Interviewer: The target is a fucolectin tachylectin-4 pentraxin-1 domain-containing protein from Pleurodeles waltl.

Target sequence: MLIAKNLAREGVARQSSQFALFPWATAARAIDGNRKQDFQRSSCTHTGPDRAPWWRLDLKQPRTVGAVVVYNRNDCCQPRLEGADIRVGNSPDNNNPSCGSFSPLGVYYNLRFCCDGLVGRYVSVVIPNRKDFLTLCEVEVYGP

Starting minibinder: NEMSEEARKIYEIVEKIYKKIMDPLDDKGESLAYNDGDDPKAKKELFIIMIIRKAVKKAFDKFEEKYKKKMKKLQ

Structure prediction before any mutation:
Amino acid sequence: MLIAKNLAREGVARQSSQFALFPWATAARAIDGNRKQDFQRSSCTHTGPDRAPWWRLDLKQPRTVGAVVVYNRNDCCQPRLEGADIRVGNSPDNNNPSCGSFSPLGVYYNLRFCCDGLVGRYVSVVIPNRKDFLTLCEVEVYGP
Amino acid sequence: NEMSEEARKIYEIVEKIYKKIMDPLDDKGESLAYNDGDDPKAKKELFIIMIIRKAVKKAFDKFEEKYKKKMKKLQ
């Protein structure tokens, strides 16, 4: 039995913007290995109020992705992830195949998305079609 | 020991006060950016909130550092 390796720790993250009120909440916070979900503990990302905000992880090479686990903030504002889409592919513009999305009423503190072996260099979380903030406390990526 | 338990209770009270200060600041700052981001008056208000938030966070971080040192010595 092998312990699953979190591929995200090897990558580099970016996000659509950085909210000036929270200068510490950079894209890298989602892949630092800290699963704490209380935003006040400074371990989560935070965009500004972008149209279709996004977060993107560059795995540096194409990888087969079995699962993506997303840790939402648990102190407030959980509905901001409603409709957020998890994507895996090779396009840096986030136009990549979907692994799944958060349902409108199924916002969880953490949620595992089965990506069913999609291959991609980039893993992204995108809130399509609205102006919102995107906050991610941890994103983990596992192979098959 | 009794001293370490008392220090822990004080820390919890201070942390609650910190969140009671920070949550409304964050709510207002996000609302200003979301609803009125182009309005010069809202930008000025957001800047003031950023200054206040930064000062409050700095004070709490300093308190937390002292608490951690105290707990390490009380072990």

Designer: All structures and effects here are predicted, with each outcome resting on a computed assessment of the interface rather than a measurement.

Interviewer: Does the E30K+K57R candidate bind less well than its parent, the starting design?

Designer: Yes, far less well in the prediction, with no reliable placement. The parent's Glu30, in helix 1, sits among target Phe19, Phe22 and Phe133, hydrogen-bonds to His46 and forms a salt bridge with Arg80. Lysine would probably repel that arginine, though binder Lys57, against target Trp24, also changes.

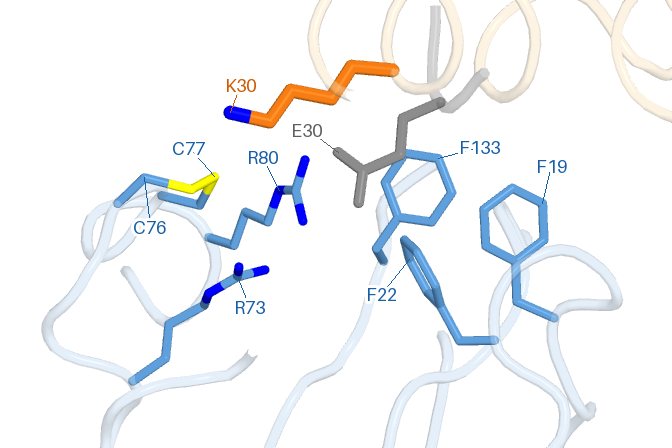
E30K overlaid on the parent's pose near target Phe19, Phe22, Arg80 and Phe133, with the old side chain gray, the new orange and target residues blue. The close-ups each come from a single predicted structure, whose polar contacts are dashed; the text follows the consensus of the predictions, so the two can differ.

Interviewer: Is weaker binding predicted for Y11R+E15A+E30D?

Designer: Yes, it is predicted to be much weaker, and the pose is uncertain. The parent's Tyr11 and Glu15 both engage target Arg41; the mutations put a positive charge there and remove a negative one. Binder Asp30 stays acidic but may be too short for target Arg80.

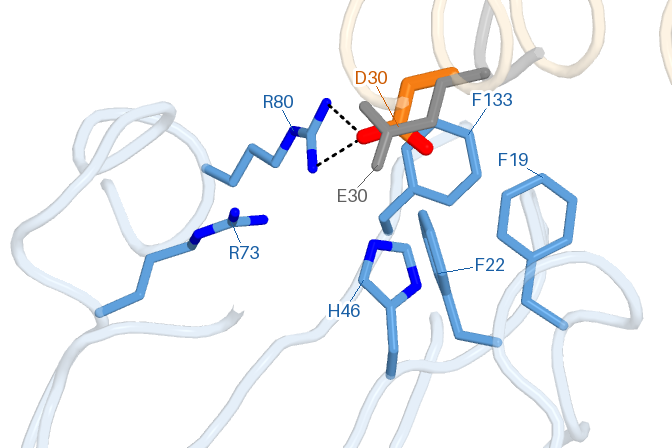
E30D near target His46, Arg80 and Phe133.

Interviewer: Does D26E+M50E leave binding intact?

Designer: No, predicted binding suffers badly. Binder Glu26 keeps the aspartate's contacts with target Phe22 and Gln40 and pairs with Arg73, but approaches the like-charged Asp75. In helix 2, Glu50 only grazes target Ala20 and Leu21, where methionine rested. An acid may suit that nonpolar patch poorly.

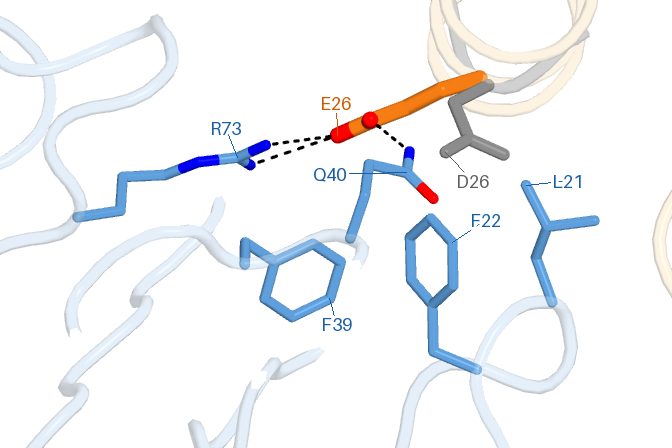
D26E with target Phe22, Gln40 and Arg73.

Interviewer: True or false: D23W+K57F is predicted to bind less tightly than the parent.

Designer: True, as modelled. Binder position 23 loses its hydrogen bond to target Gln40, and position 57 leaves target Trp24. Both new rings merely brush the surface, so their bulk seems to buy little.

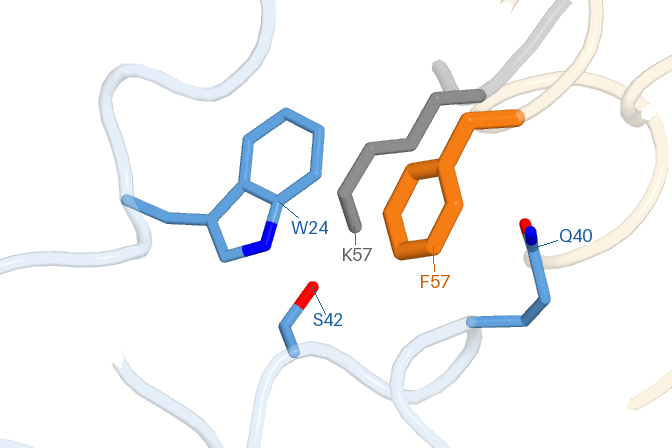
K57F with target Trp24, Gln40 and Ser42.

Interviewer: Is K19E+A33V a poorer binder?

Designer: Yes, it is predicted to be far poorer, with no settled pose. The parent's Lys19 pairs with target Asp38, which glutamate should repel. Its Ala33 nestles against target Phe19 and Pro49, where branched valine may not fit. Either could be responsible.

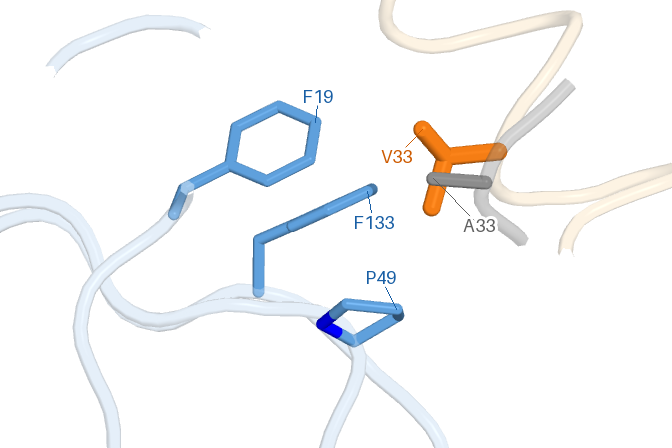
A33V with target Phe19, Pro49 and Phe133.

Interviewer: Does E30K+A33S bind less well?

Designer: Yes, far less well computationally, and it cannot be placed with confidence. Binder Lys30 again reverses the charge facing target Arg80, while Ser33 brings a hydroxyl to a nonpolar contact.

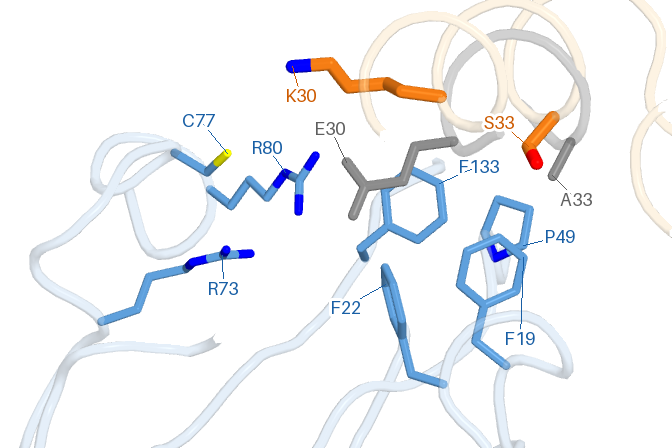
E30K+A33S overlaid on the parent's pose near target Phe19, Pro49 and Arg80.

Interviewer: Is weaker binding expected from G29E+A33N?

Designer: Yes, much weaker binding is predicted, without a dependable pose. The parent's Gly29 just skims target Phe19 and Leu21, next to its own Ala33. Larger, polar side chains plausibly crowd this close, hydrophobic approach.

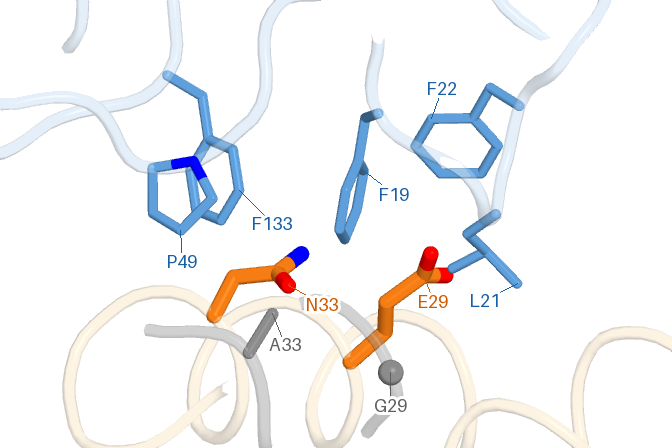
G29E+A33N overlaid on the parent's pose near target Phe19, Leu21 and Pro49.

Interviewer: Does binding survive E30A+Y34L unharmed?

Designer: No, it is predicted to weaken. Binder Ala30 retains only target Phe133, giving up the polar links to His46 and Arg80. Leu34 keeps the backbone hydrogen bond to target Lys131 and lies against Asp132 and Phe133, but loses tyrosine's side-chain hydrogen bond and its contact with Pro49.

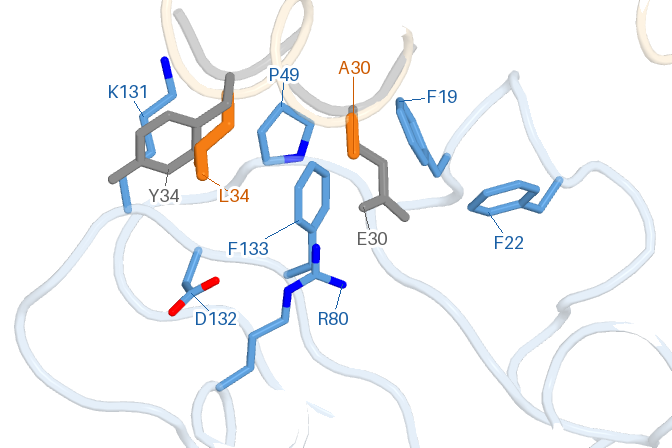
E30A+Y34L with target Pro49, Arg80, Lys131 and Phe133.

Interviewer: True or false: D26V+E64Y is modelled as binding less tightly.

Designer: True, by prediction. Binder Val26 still meets target Phe22 but cannot hydrogen-bond to Gln40, and binder Arg53 loses its bond to that glutamine too. Tyr64 gives up the glutamate's salt bridge to target Arg41. The loosened network around Gln40 may be the cost.

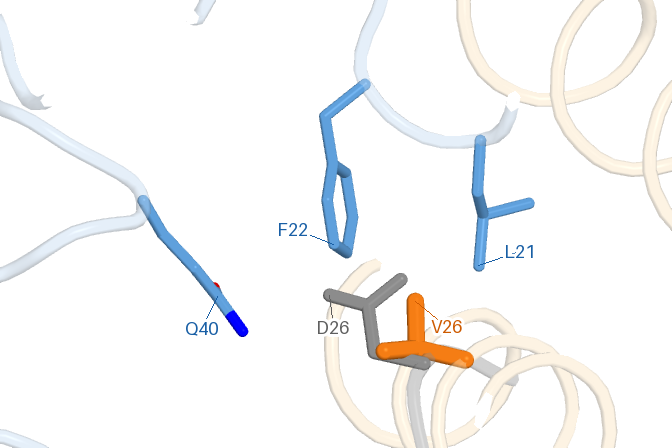
D26V with target Leu21, Phe22 and Gln40.

Interviewer: Is D23N+M50K+K66G a poorer binder?

Designer: No, it is predicted to be better, and becomes the parent. Binder Asn23 preserves the hydrogen bond to target Gln40, Lys50 touches target Ala20 but no longer Leu21, and position 66 has no lasting contact before or after. These contacts don't explain the gain, and no mutation can be singled out.

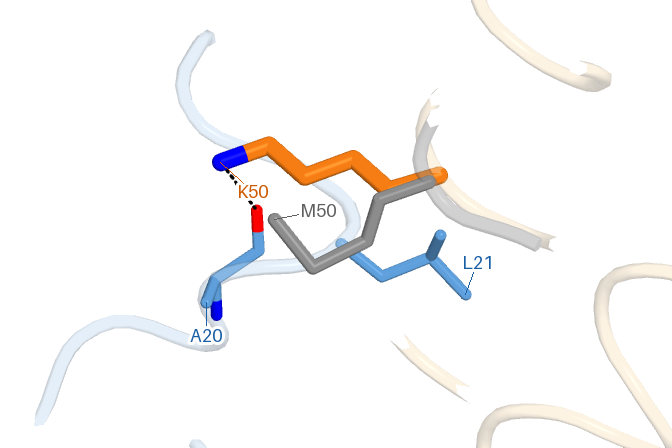
M50K with target Ala20 and Leu21.

Interviewer: Does E15I+E30K+Y34W bind less well than this new parent?

Designer: Yes, the predicted drop is large and the placement unreliable. The binder loses the acids facing target Arg41 and Arg80, while tryptophan lacks the hydroxyl that probably links binder Tyr34 to the backbone of target Lys131.

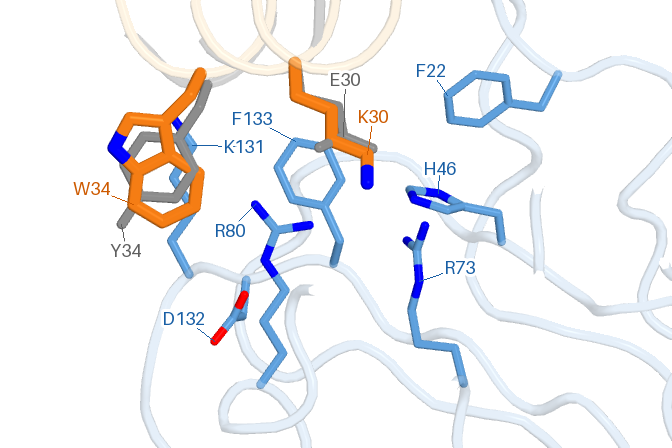
E30K+Y34W with target His46, Arg80, Lys131 and Phe133.

Interviewer: Would E15M+R53Y be expected to bind less well?

Designer: Yes, far weaker binding is predicted. Binder Met15 leans on target Arg41 without a salt bridge. Tyr53 keeps target Leu21, Phe22 and Gln40 but loses Trp24, whose ring may prefer arginine's positive charge.

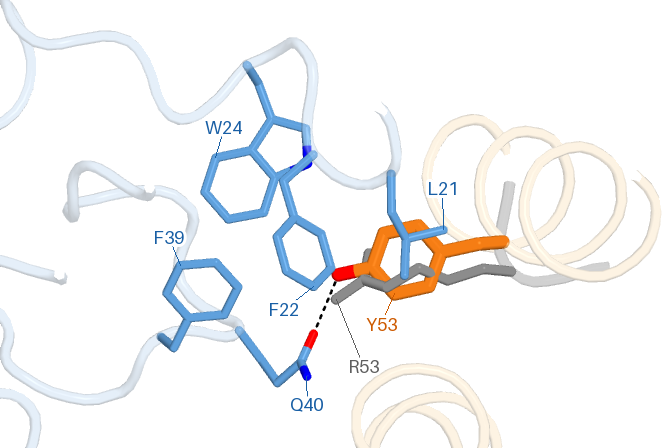
R53Y with target Leu21, Phe22, Trp24 and Gln40.

Interviewer: Does Y11H+M22A leave binding intact?

Designer: Yes, and the prediction improves, so this becomes the parent. Binder Lys57 gains a hydrogen bond to target Ser42, while position 22 still only grazes target Gln40. Yet binder positions 11 and 64 both release target Arg41, and binder Arg53 leaves Phe22, so the contacts give no clear reason for the improvement.

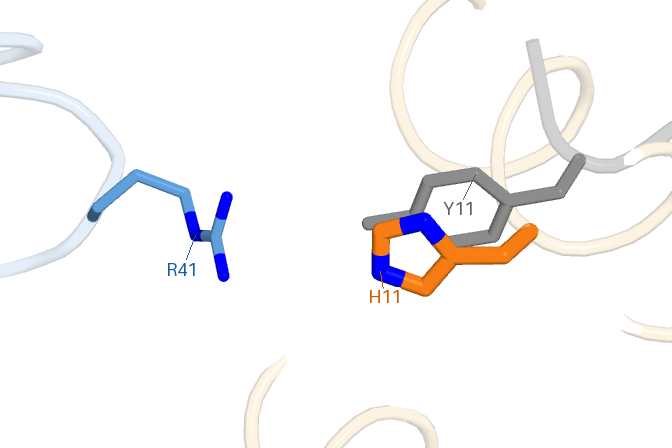
Y11H with target Arg41.

Interviewer: True or false: E15L+D26Q is predicted to bind less tightly than that parent.

Designer: True, far less tightly as computed, with no trustworthy pose. Leucine removes the binder's remaining salt bridge to target Arg41. Glutamine at 26 can still hydrogen-bond, but may fit between target Phe22 and Gln40 less well than the shorter aspartate.

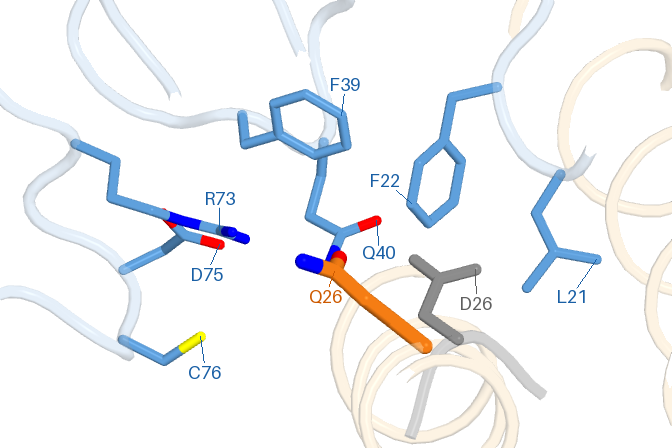
D26Q with target Phe22, Gln40 and Arg73.

Interviewer: Is K19R+K57Q a poorer binder?

Designer: Yes, far poorer in the prediction. Binder Arg19 keeps the salt bridge to target Asp38 and hydrogen-bonds to Gln40, but comes close to the positive Arg41. Binder Gln57 stays on target Trp24 yet loses Ser42, and binder Arg53 lets go of Gln40. Keeping the charge at 19 is not enough for this pair.

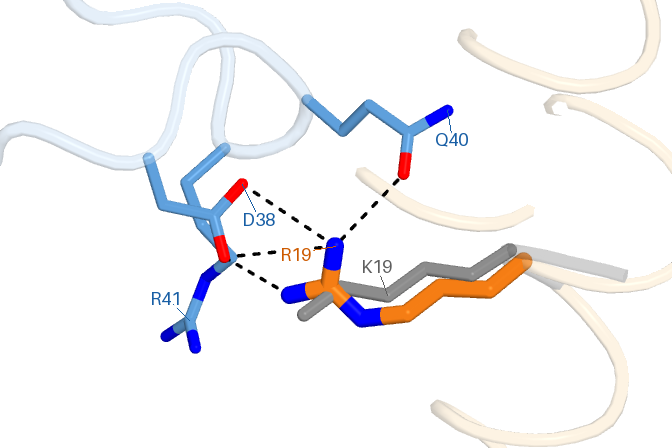
K19R with target Asp38, Gln40 and Arg41.

Interviewer: Does Y18D+D26Y+R53L bind less well?

Designer: Yes, modelled binding falls sharply and the pose is unresolved. The parent's Asp26 and Arg53 both hydrogen-bond to target Gln40, which its Tyr18 lightly touches. Bulky tyrosine at 26 and nonpolar leucine at 53 probably disrupt that arrangement.

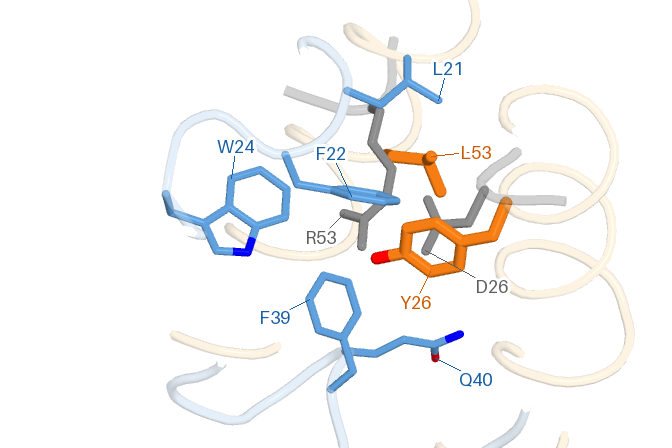
D26Y+R53L with target Phe22, Trp24 and Gln40.

Interviewer: Is K57E+F60Y predicted to bind less well?

Designer: Yes, weaker binding is expected. Binder Glu57 stays against target Trp24 but trades Ser42 for a salt bridge to Arg41, which binder Tyr18, Tyr60 and Asp61 also now reach. Meanwhile binder Glu15 loses its bridge to Arg41 and Tyr34 leaves target Pro49. The new contacts seem to displace useful ones.

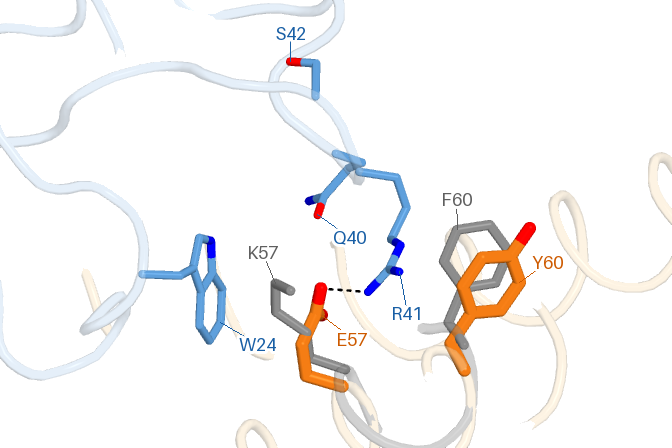
K57E+F60Y with target Trp24, Arg41 and Ser42.

Interviewer: Which design is best overall?

Designer: The one carrying Y11H+M22A+D23N+M50K+K66G. It is predicted to bind far better than the starting design, with a confidently modelled interface.

Final sequence: NEMSEEARKIHEIVEKIYKKIANPLDDKGESLAYNDGDDPKAKKELFIIKIIRKAVKKAFDKFEEGYKKKMKKLQ

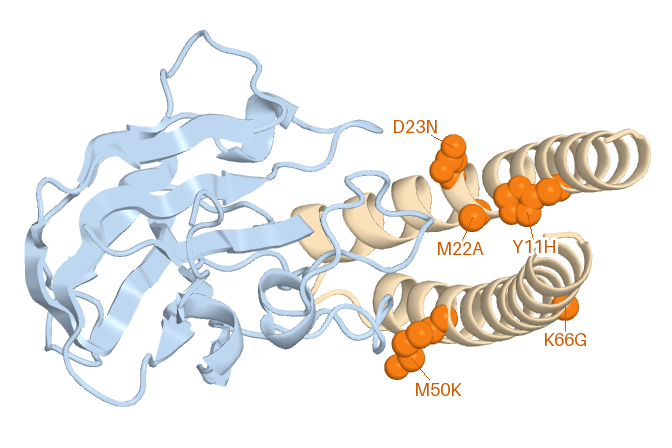
The final complex, with the target pale blue, the binder pale orange and side chains that differ from the start as orange spheres.

Interviewer: What does this target want from a binder?

Designer: The predictions favor side chains closely matched to its loops, though mutations always come in groups, so individual preferences are inferences. On helix 1, keep Glu30 for target His46, Arg80 and the surrounding phenylalanines, small Ala33 against Phe19 and Pro49, and Tyr34 for Lys131 and Phe133. Binder Glu15 and Lys19 complement target Arg41 and Asp38.

Target Gln40 appears to want hydrogen-bonding partners, supplied by binder Asn23, Asp26 and Arg53. On helix 2, long, positive Arg53 and Lys57 suit target Trp24. There is more freedom at binder positions 11, 22, 50 and 66, although the candidate with glutamate at 50 fares badly.

The predictions argue against reversing charges at binder positions 19, 30 or 57, enlarging 29 or 33, and trading polar contacts for hydrophobic bulk. Even conservative swaps at 19, 26 and 30 appear only in candidates predicted to be much weaker, and extra contacts with target Arg41 do not guarantee better predicted binding.